Engineer: The target is a DUF1064 domain-containing protein from Planctomycetia, possibly a single domain of it.

Target sequence: MNATEKRFEQNVLWTLKAAGEVKSWRYEAVKFRLANNTFYTPDFMVNRADGLVEFVDVKGSGGWEQHTRIKIKVCAEQYPEFVFAGYTEARGSRNRGEFNREEF

Starting minibinder sequence: SLAELADLENKIEVIEEYDEDEEDDDNLSPKELRRLARKKPKRYVIYAKSGETKRILKAAVRKRLAQLRAELEAAAQ

Analyst: All structures and binding outcomes here are computed predictions, and none has been measured in an assay.

Engineer: For the first step, is the Y44R variant a poorer binder than the starting design?

Analyst: No, it is predicted to be a better one. The binder's Y44, in a loop, rests against the target's Q78 and Y79. Arginine keeps the Y79 contact, hydrogen-bonds to the backbone of Q78 and forms a salt bridge with the target's E81. The binder's V45 also gains a backbone hydrogen bond to Y79. A long, positive side chain plausibly suits a patch offering both a carbonyl and a carboxylate. Y44R becomes the running best.

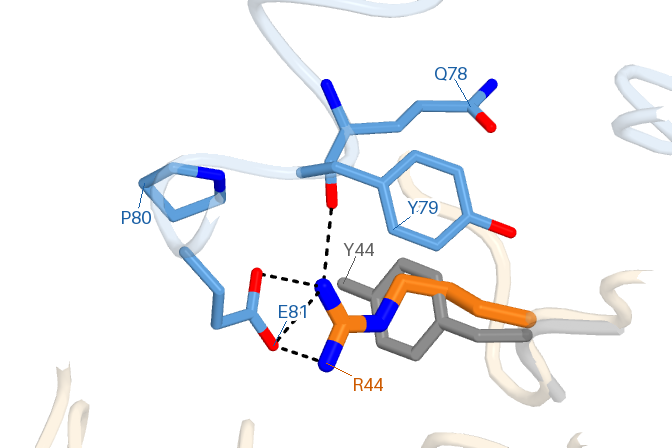
Y44R beside the target's Q78, Y79, P80 and E81, with the old side chain in gray, the new one in orange and target residues in blue. Dashes in these pictures mark polar contacts in a single prediction; the text counts only contacts that most of the models share.

Engineer: What happens to binding if we go with L36N?

Analyst: Predicted binding gets weaker. L36, on the binder's second helix, lies against the target's A35, whereas asparagine touches the target's N37 instead. The binder's L33 also loses the target's H67 and I70, and the binder's D26 loses its salt bridge to the target's K71. Despite some gains elsewhere, a polar amide seems to seat this helix less well. Leucine stays.

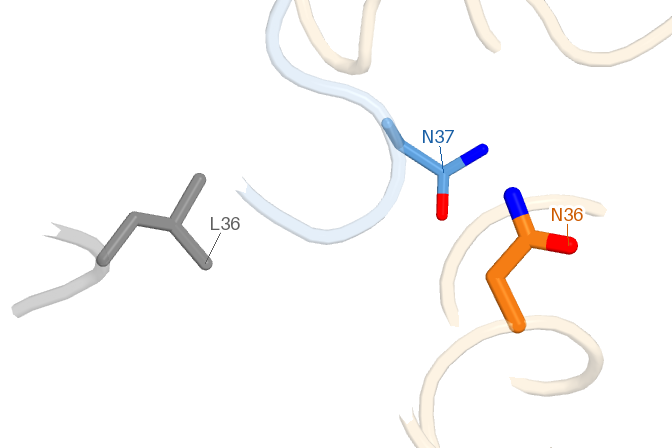
L36N near the target's N37, with the old binder laid onto the new pose.

Engineer: Is K49W/R64N predicted to be an improvement on the running best?

Analyst: No, a step backward. The binder's loop residue K49 touches the target's E28 and A29 and hydrogen-bonds to the backbone of each. Tryptophan retains only a contact with A29. On the binder's third helix, N64 keeps the arginine's contacts with the target's L52 and E81 and adds a hydrogen bond to the E81 backbone. The losses at 49 look the likelier cause, but the substitutions come together, so neither can be singled out. Both are dropped.

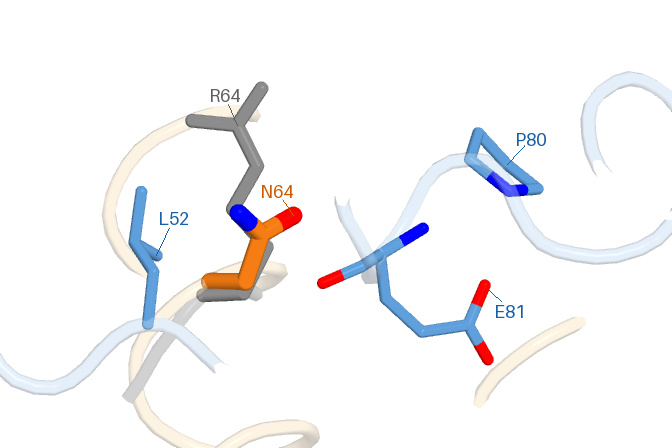
R64N with the target's L52, P80 and E81.

Engineer: Will the target be bound less tightly after I56L?

Analyst: No, about equally tightly in the prediction. I56, on the binder's third helix, only grazes the target's R26, M45, N47 and V53. Leucine settles against M45, while the binder's K63 loses a hydrogen bond to the backbone of the target's D50. Either aliphatic shape appears to serve here, and the running best keeps isoleucine.

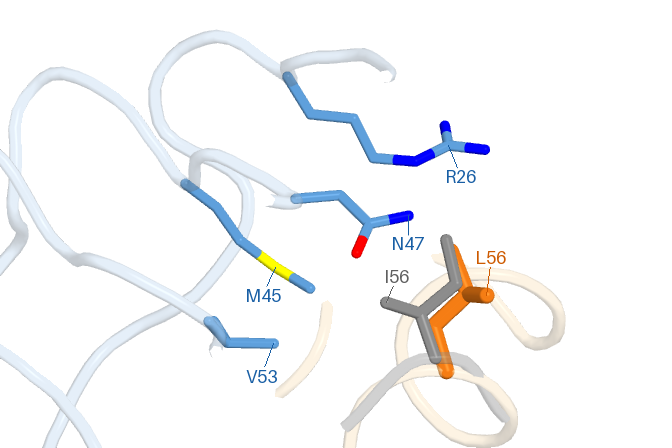
I56L among the target's R26, M45, N47 and V53.

Engineer: Should I expect E22L/L33A to boost binding?

Analyst: No, expect a decline. The binder's loop residue E22 forms a salt bridge with the target's R33, hydrogen-bonds to the N37 backbone and touches F39. The binder's L33, on the second helix, nestles against the target's H67, I70 and K71. Neither replacement holds a steady contact. The pose shifts, and the binder's D24 and D25 lose interactions too. Removing a charge partner and shrinking a hydrophobic anchor could each be costly, and this pair cannot separate them. Neither is kept.

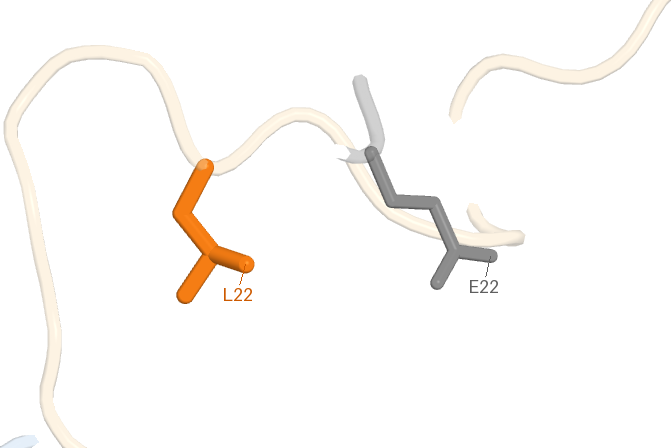
E22L, with the old binder laid onto the new pose and no target residue near enough to draw.

Engineer: Is the D26K variant a poorer binder than the running best?

Analyst: No, the model makes it roughly equivalent. D26, in the binder's acidic loop, touches the target's H67 and forms a salt bridge with its K71. Lysine gives up that bridge and only brushes H67, while the binder's L8 gains a contact with the target's E81. Since even reversing the charge is tolerated, this bridge probably contributes little. D26 stays.

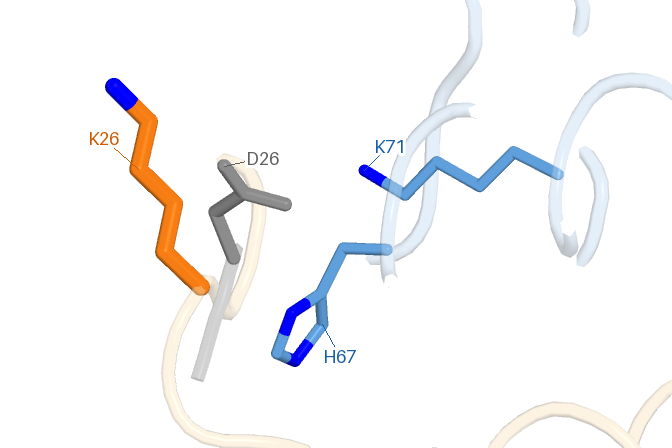
D26K near the target's H67 and K71.

Engineer: And what happens if we go with D26E?

Analyst: Nothing much; predicted binding is roughly unchanged. Glutamate preserves the negative charge, yet it also loses the bridge to the target's K71 and makes only glancing contact with H67. With aspartate, lysine and glutamate faring alike, the position seems permissive, at least toward charged residues. The running best stands.

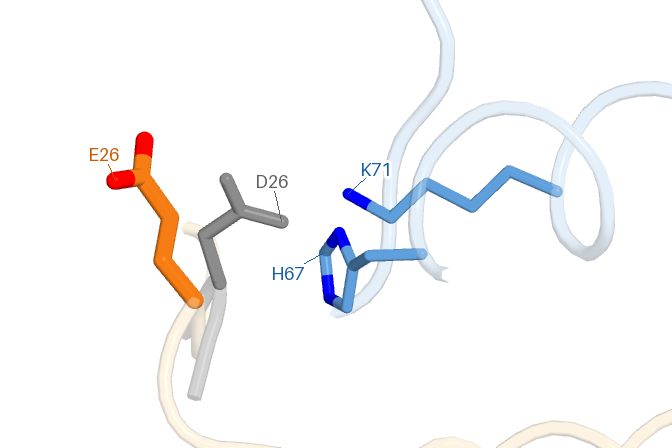
D26E near the target's H67 and K71.

Engineer: Does L57Q improve on the running best?

Analyst: No, it is a predicted setback. L57, on the binder's third helix, sits against a hydrophobic cluster formed by the target's M45, F55 and F82. Glutamine still reaches M45 and F82 but loses F55, and the binder's L65 loses touch with the target's E81. The likely cost is placing an amide among greasy side chains that do little to replace its hydrogen bonds with water. Leucine is retained.

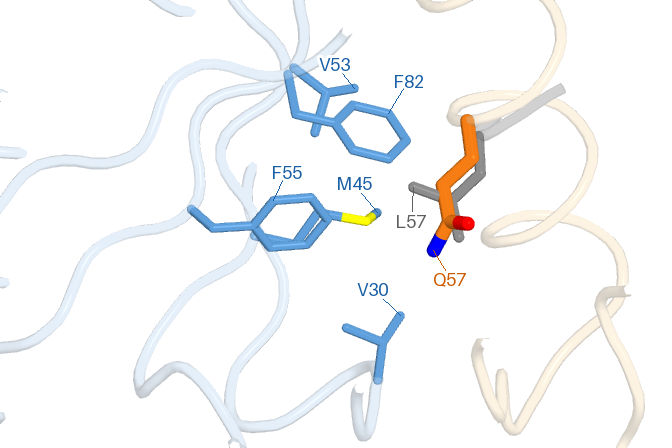
L57Q with the target's V30, M45, V53, F55 and F82.

Engineer: Will the target be held less tightly after E52I?

Analyst: No, the computed binding is about the same. E52, on the binder's third helix, leans on the target's R26 and forms a salt bridge with it. Isoleucine cannot pair with that charge and hardly reaches the arginine. Salt bridges open to water often give little net benefit, which may be the case here. E52 stays.

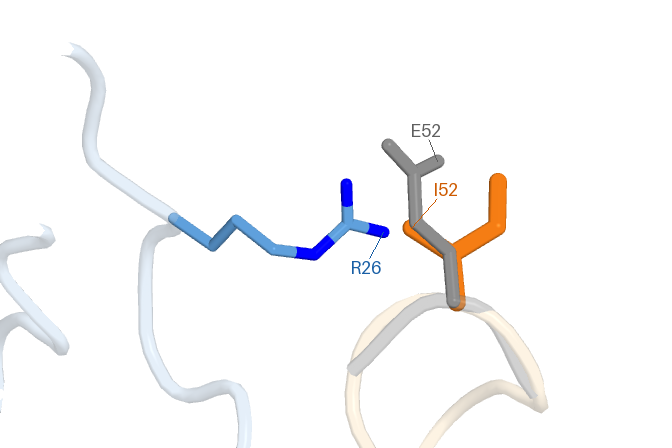
E52I beside the target's R26.

Engineer: Should I expect a boost from E13P?

Analyst: Yes, a boost is likely. The binder's E13 lies in a loop and has no lasting contact with the target. Proline lays its ring against the target's Y79, a common pairing between proline and aromatic side chains. It may also stiffen the loop, and it removes a negative charge near the target's E81. E13P joins Y44R in the running best.

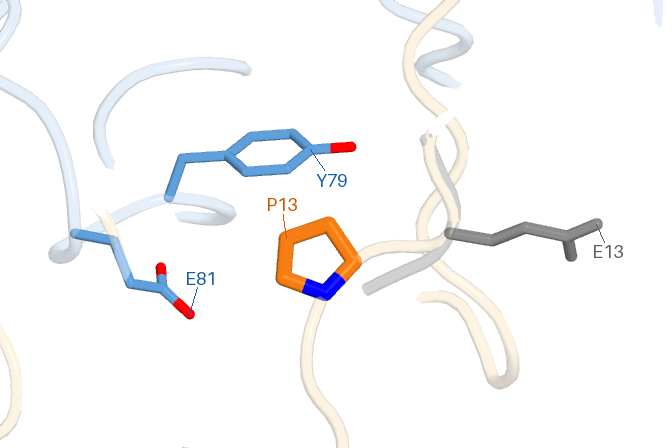
E13P with the target's Y79 and E81.

Engineer: Is the P13D variant a poorer binder than that running best?

Analyst: Yes, a poorer one in the prediction. Aspartate loses the contact with the target's Y79 and finds no steady replacement. The binder's I12 takes up Y79 and its P30 reaches the target's I70, apparently without making up the difference. Both acidic residues tried at 13 fail to engage the target, which supports a preference for the nonpolar ring. Proline stays.

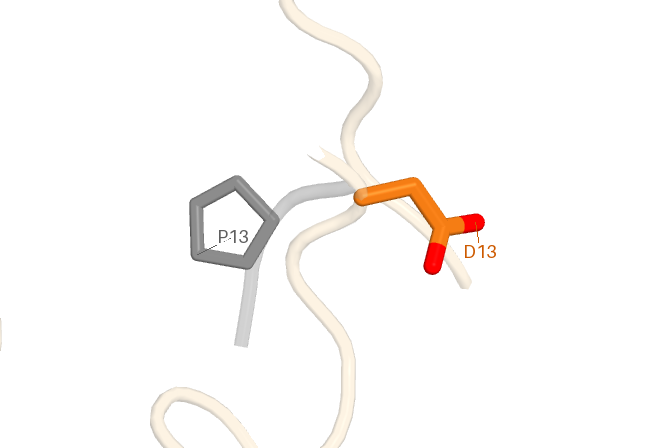
P13D, with the old binder laid onto the new pose and no target residue close enough to show.

Engineer: What does L36V do to binding?

Analyst: Very little, as modelled. The binder's leucine rests on the target's A35, while the shorter valine just skims A35 and T38. Elsewhere, the binder's D19 gains a backbone hydrogen bond to the target's K31, its L28 loses the target's T38, and its K49 loses the target's E28. Since valine is tolerated and asparagine is not, nonpolar character may matter more than reach at 36. The running best keeps leucine.

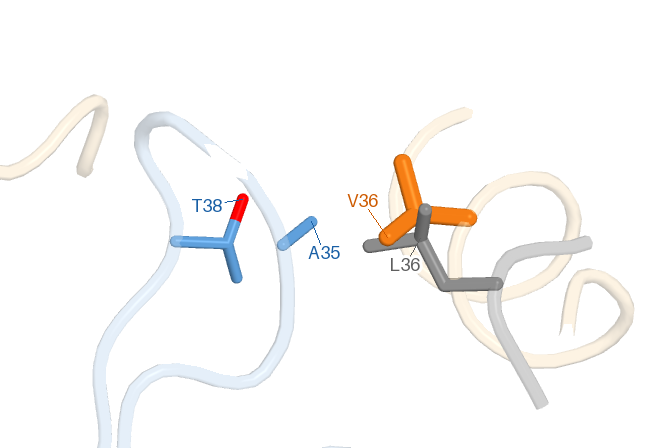
L36V next to the target's A35 and T38.

Engineer: Is I46R predicted to be an improvement?

Analyst: No, a step backward. I46 sits on the binder strand that pairs with the target's strand at K31 and R33, and its side chain fits among the target's V30, F32, Y79 and F82. Arginine keeps the aromatic contacts and even gains a salt bridge to the target's E81, but it loses V30, and the binder's P13 comes off Y79. The bridge presumably cannot pay for putting a charge into a hydrophobic pocket. I46 stays.

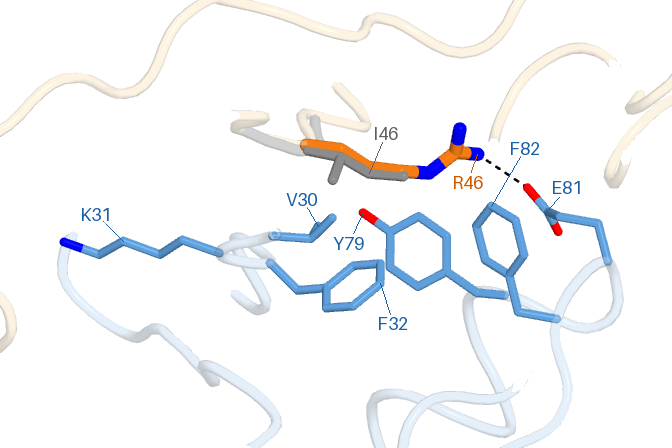
I46R with the target's V30, K31, F32, Y79, E81 and F82.

Engineer: Will the target be bound less tightly after D24A?

Analyst: No, more tightly, according to the prediction. D24, in the binder's acidic loop, touches the target's F39, hydrogen-bonds to its backbone and forms a salt bridge with K71. Alanine makes only a backbone hydrogen bond to the target's N37, but its neighbors rearrange. The binder's E23 takes over the target's R33 and F39 from E22, and the binder's D25 trades its backbone pairing with N37 for a bond to the F39 backbone.

These exchanges do not clearly explain the gain. Perhaps a less crowded run of negative charges lets the loop settle more easily. D24A is carried forward.

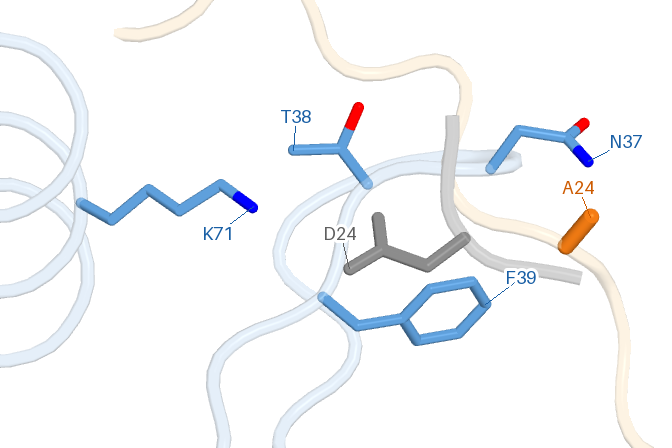
D24A with the target's N37, T38, F39 and K71.

Engineer: Should I expect Y18D to boost binding?

Analyst: No, expect essentially no change. The binder's loop residue Y18 lies against the target's K31, and aspartate replaces that contact with a salt bridge to the same lysine. The binder's K63 also loses touch with the target's G51. A lysine offers both a hydrocarbon stem and a charged tip, so the two ways of meeting it may be worth about the same. Y18 stays.

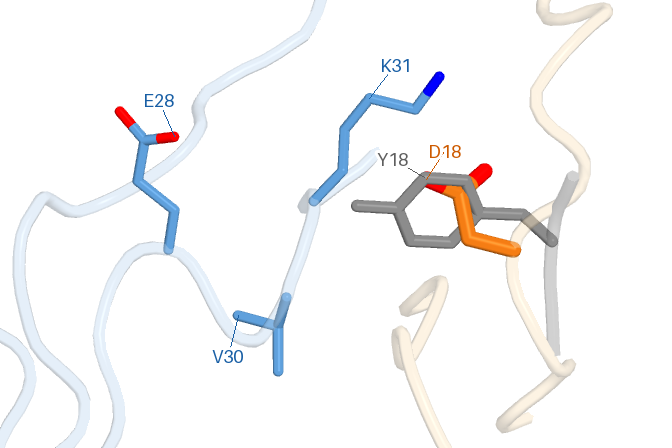
Y18D near the target's E28, V30 and K31.

Engineer: Is the R44T/R64F variant a poorer binder than the running best?

Analyst: No, it is predicted to bind better. The binder's T44 gives up the arginine's interactions with the target's Q78, Y79 and E81 and hydrogen-bonds to the backbone of the target's R33. On the binder's third helix, F64 keeps the E81 contact and exchanges the target's L52 for P80, whose ring is a reasonable partner for an aromatic side chain.

Elsewhere, the binder's R34, K40 and P41 gain polar interactions with the target's Q66, E77 and Q78, respectively, while the binder's V45 loses its bond to Y79. The benefit cannot be assigned to either substitution alone, and both enter the running best.

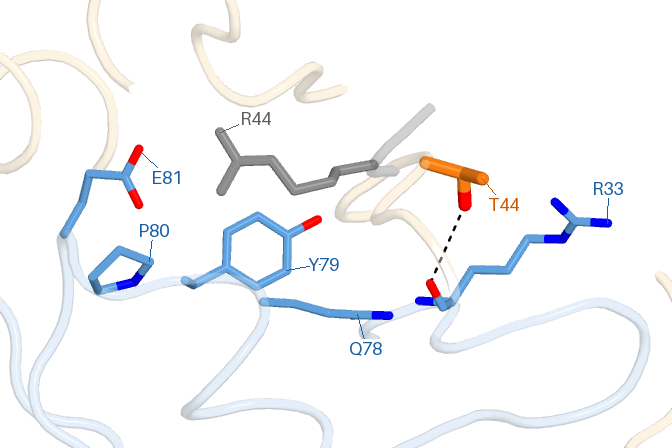
R44T with the target's R33, Q78, Y79, P80 and E81.

Engineer: What happens to binding if we go with R43A?

Analyst: It is predicted to weaken. In the running best, the binder's loop residue R43 does much what R44 did earlier: it touches the target's Q78 and Y79, hydrogen-bonds to the Q78 backbone and forms a salt bridge with E81. Alanine loses all of this and merely grazes the target's R33 and A35. The binder's T44 turns from the R33 backbone to the target's L34 and Y79. Together with Y44R, this suggests the patch favors an arginine, which either position can supply. R43 stays.

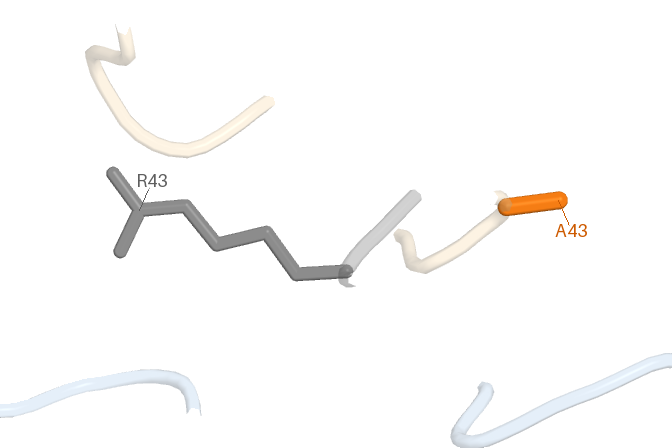
R43A, with the old binder laid onto the new pose and no target residue within drawing range.

Engineer: Which design is best overall?

Analyst: The one carrying E13P/D24A/Y44T/R64F relative to the start. It is predicted to bind far better than the starting design, with a confidently modelled interface.

Its sequence is: SLAELADLENKIPVIEEYDEDEEADDNLSPKELRRLARKKPKRTVIYAKSGETKRILKAAVRKFLAQLRAELEAAAQ

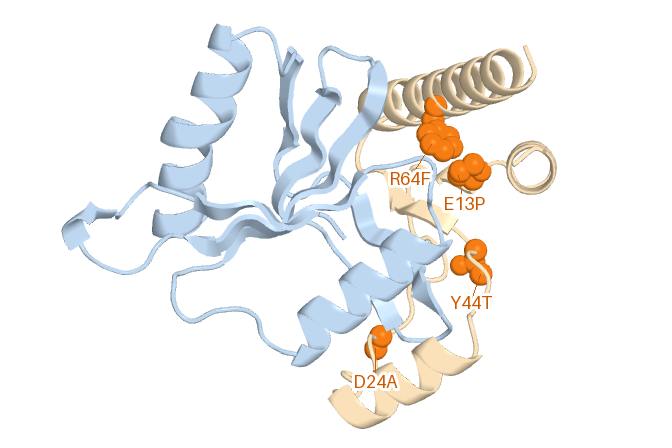
The whole final complex, with the target in pale blue, the binder in pale orange and side chains that differ from the start as orange spheres.

Engineer: So what does this target want from a binder?

Analyst: The predictions favor a strand, through binder V45 and Y47, that pairs with the target's backbone at R33 and K31, supported by hydrophobic side chains. Binder I46 fits among the target's V30, F32, Y79 and F82, and binder L57 covers its M45, F55 and F82. Around the target's Q78 to E81, they favor a binder arginine reaching Q78 and E81 and a proline at 13 against Y79. Binder T44 and F64 are favored as a pair.

Binder position 36 appears to need a nonpolar residue, and alanine does better than aspartate at 24, with acidic neighbors meeting the target's R33 and K71. Binder L33, K49 and the acid facing R33 look worth keeping, though the evidence comes from paired substitutions. Binder positions 18, 26, 52 and 56 tolerate the alternatives tried.

The predictions argue against acids at binder position 13, removing the arginine that faces the target's E81, and putting polar or charged groups into the hydrophobic sites, even when that gains a salt bridge.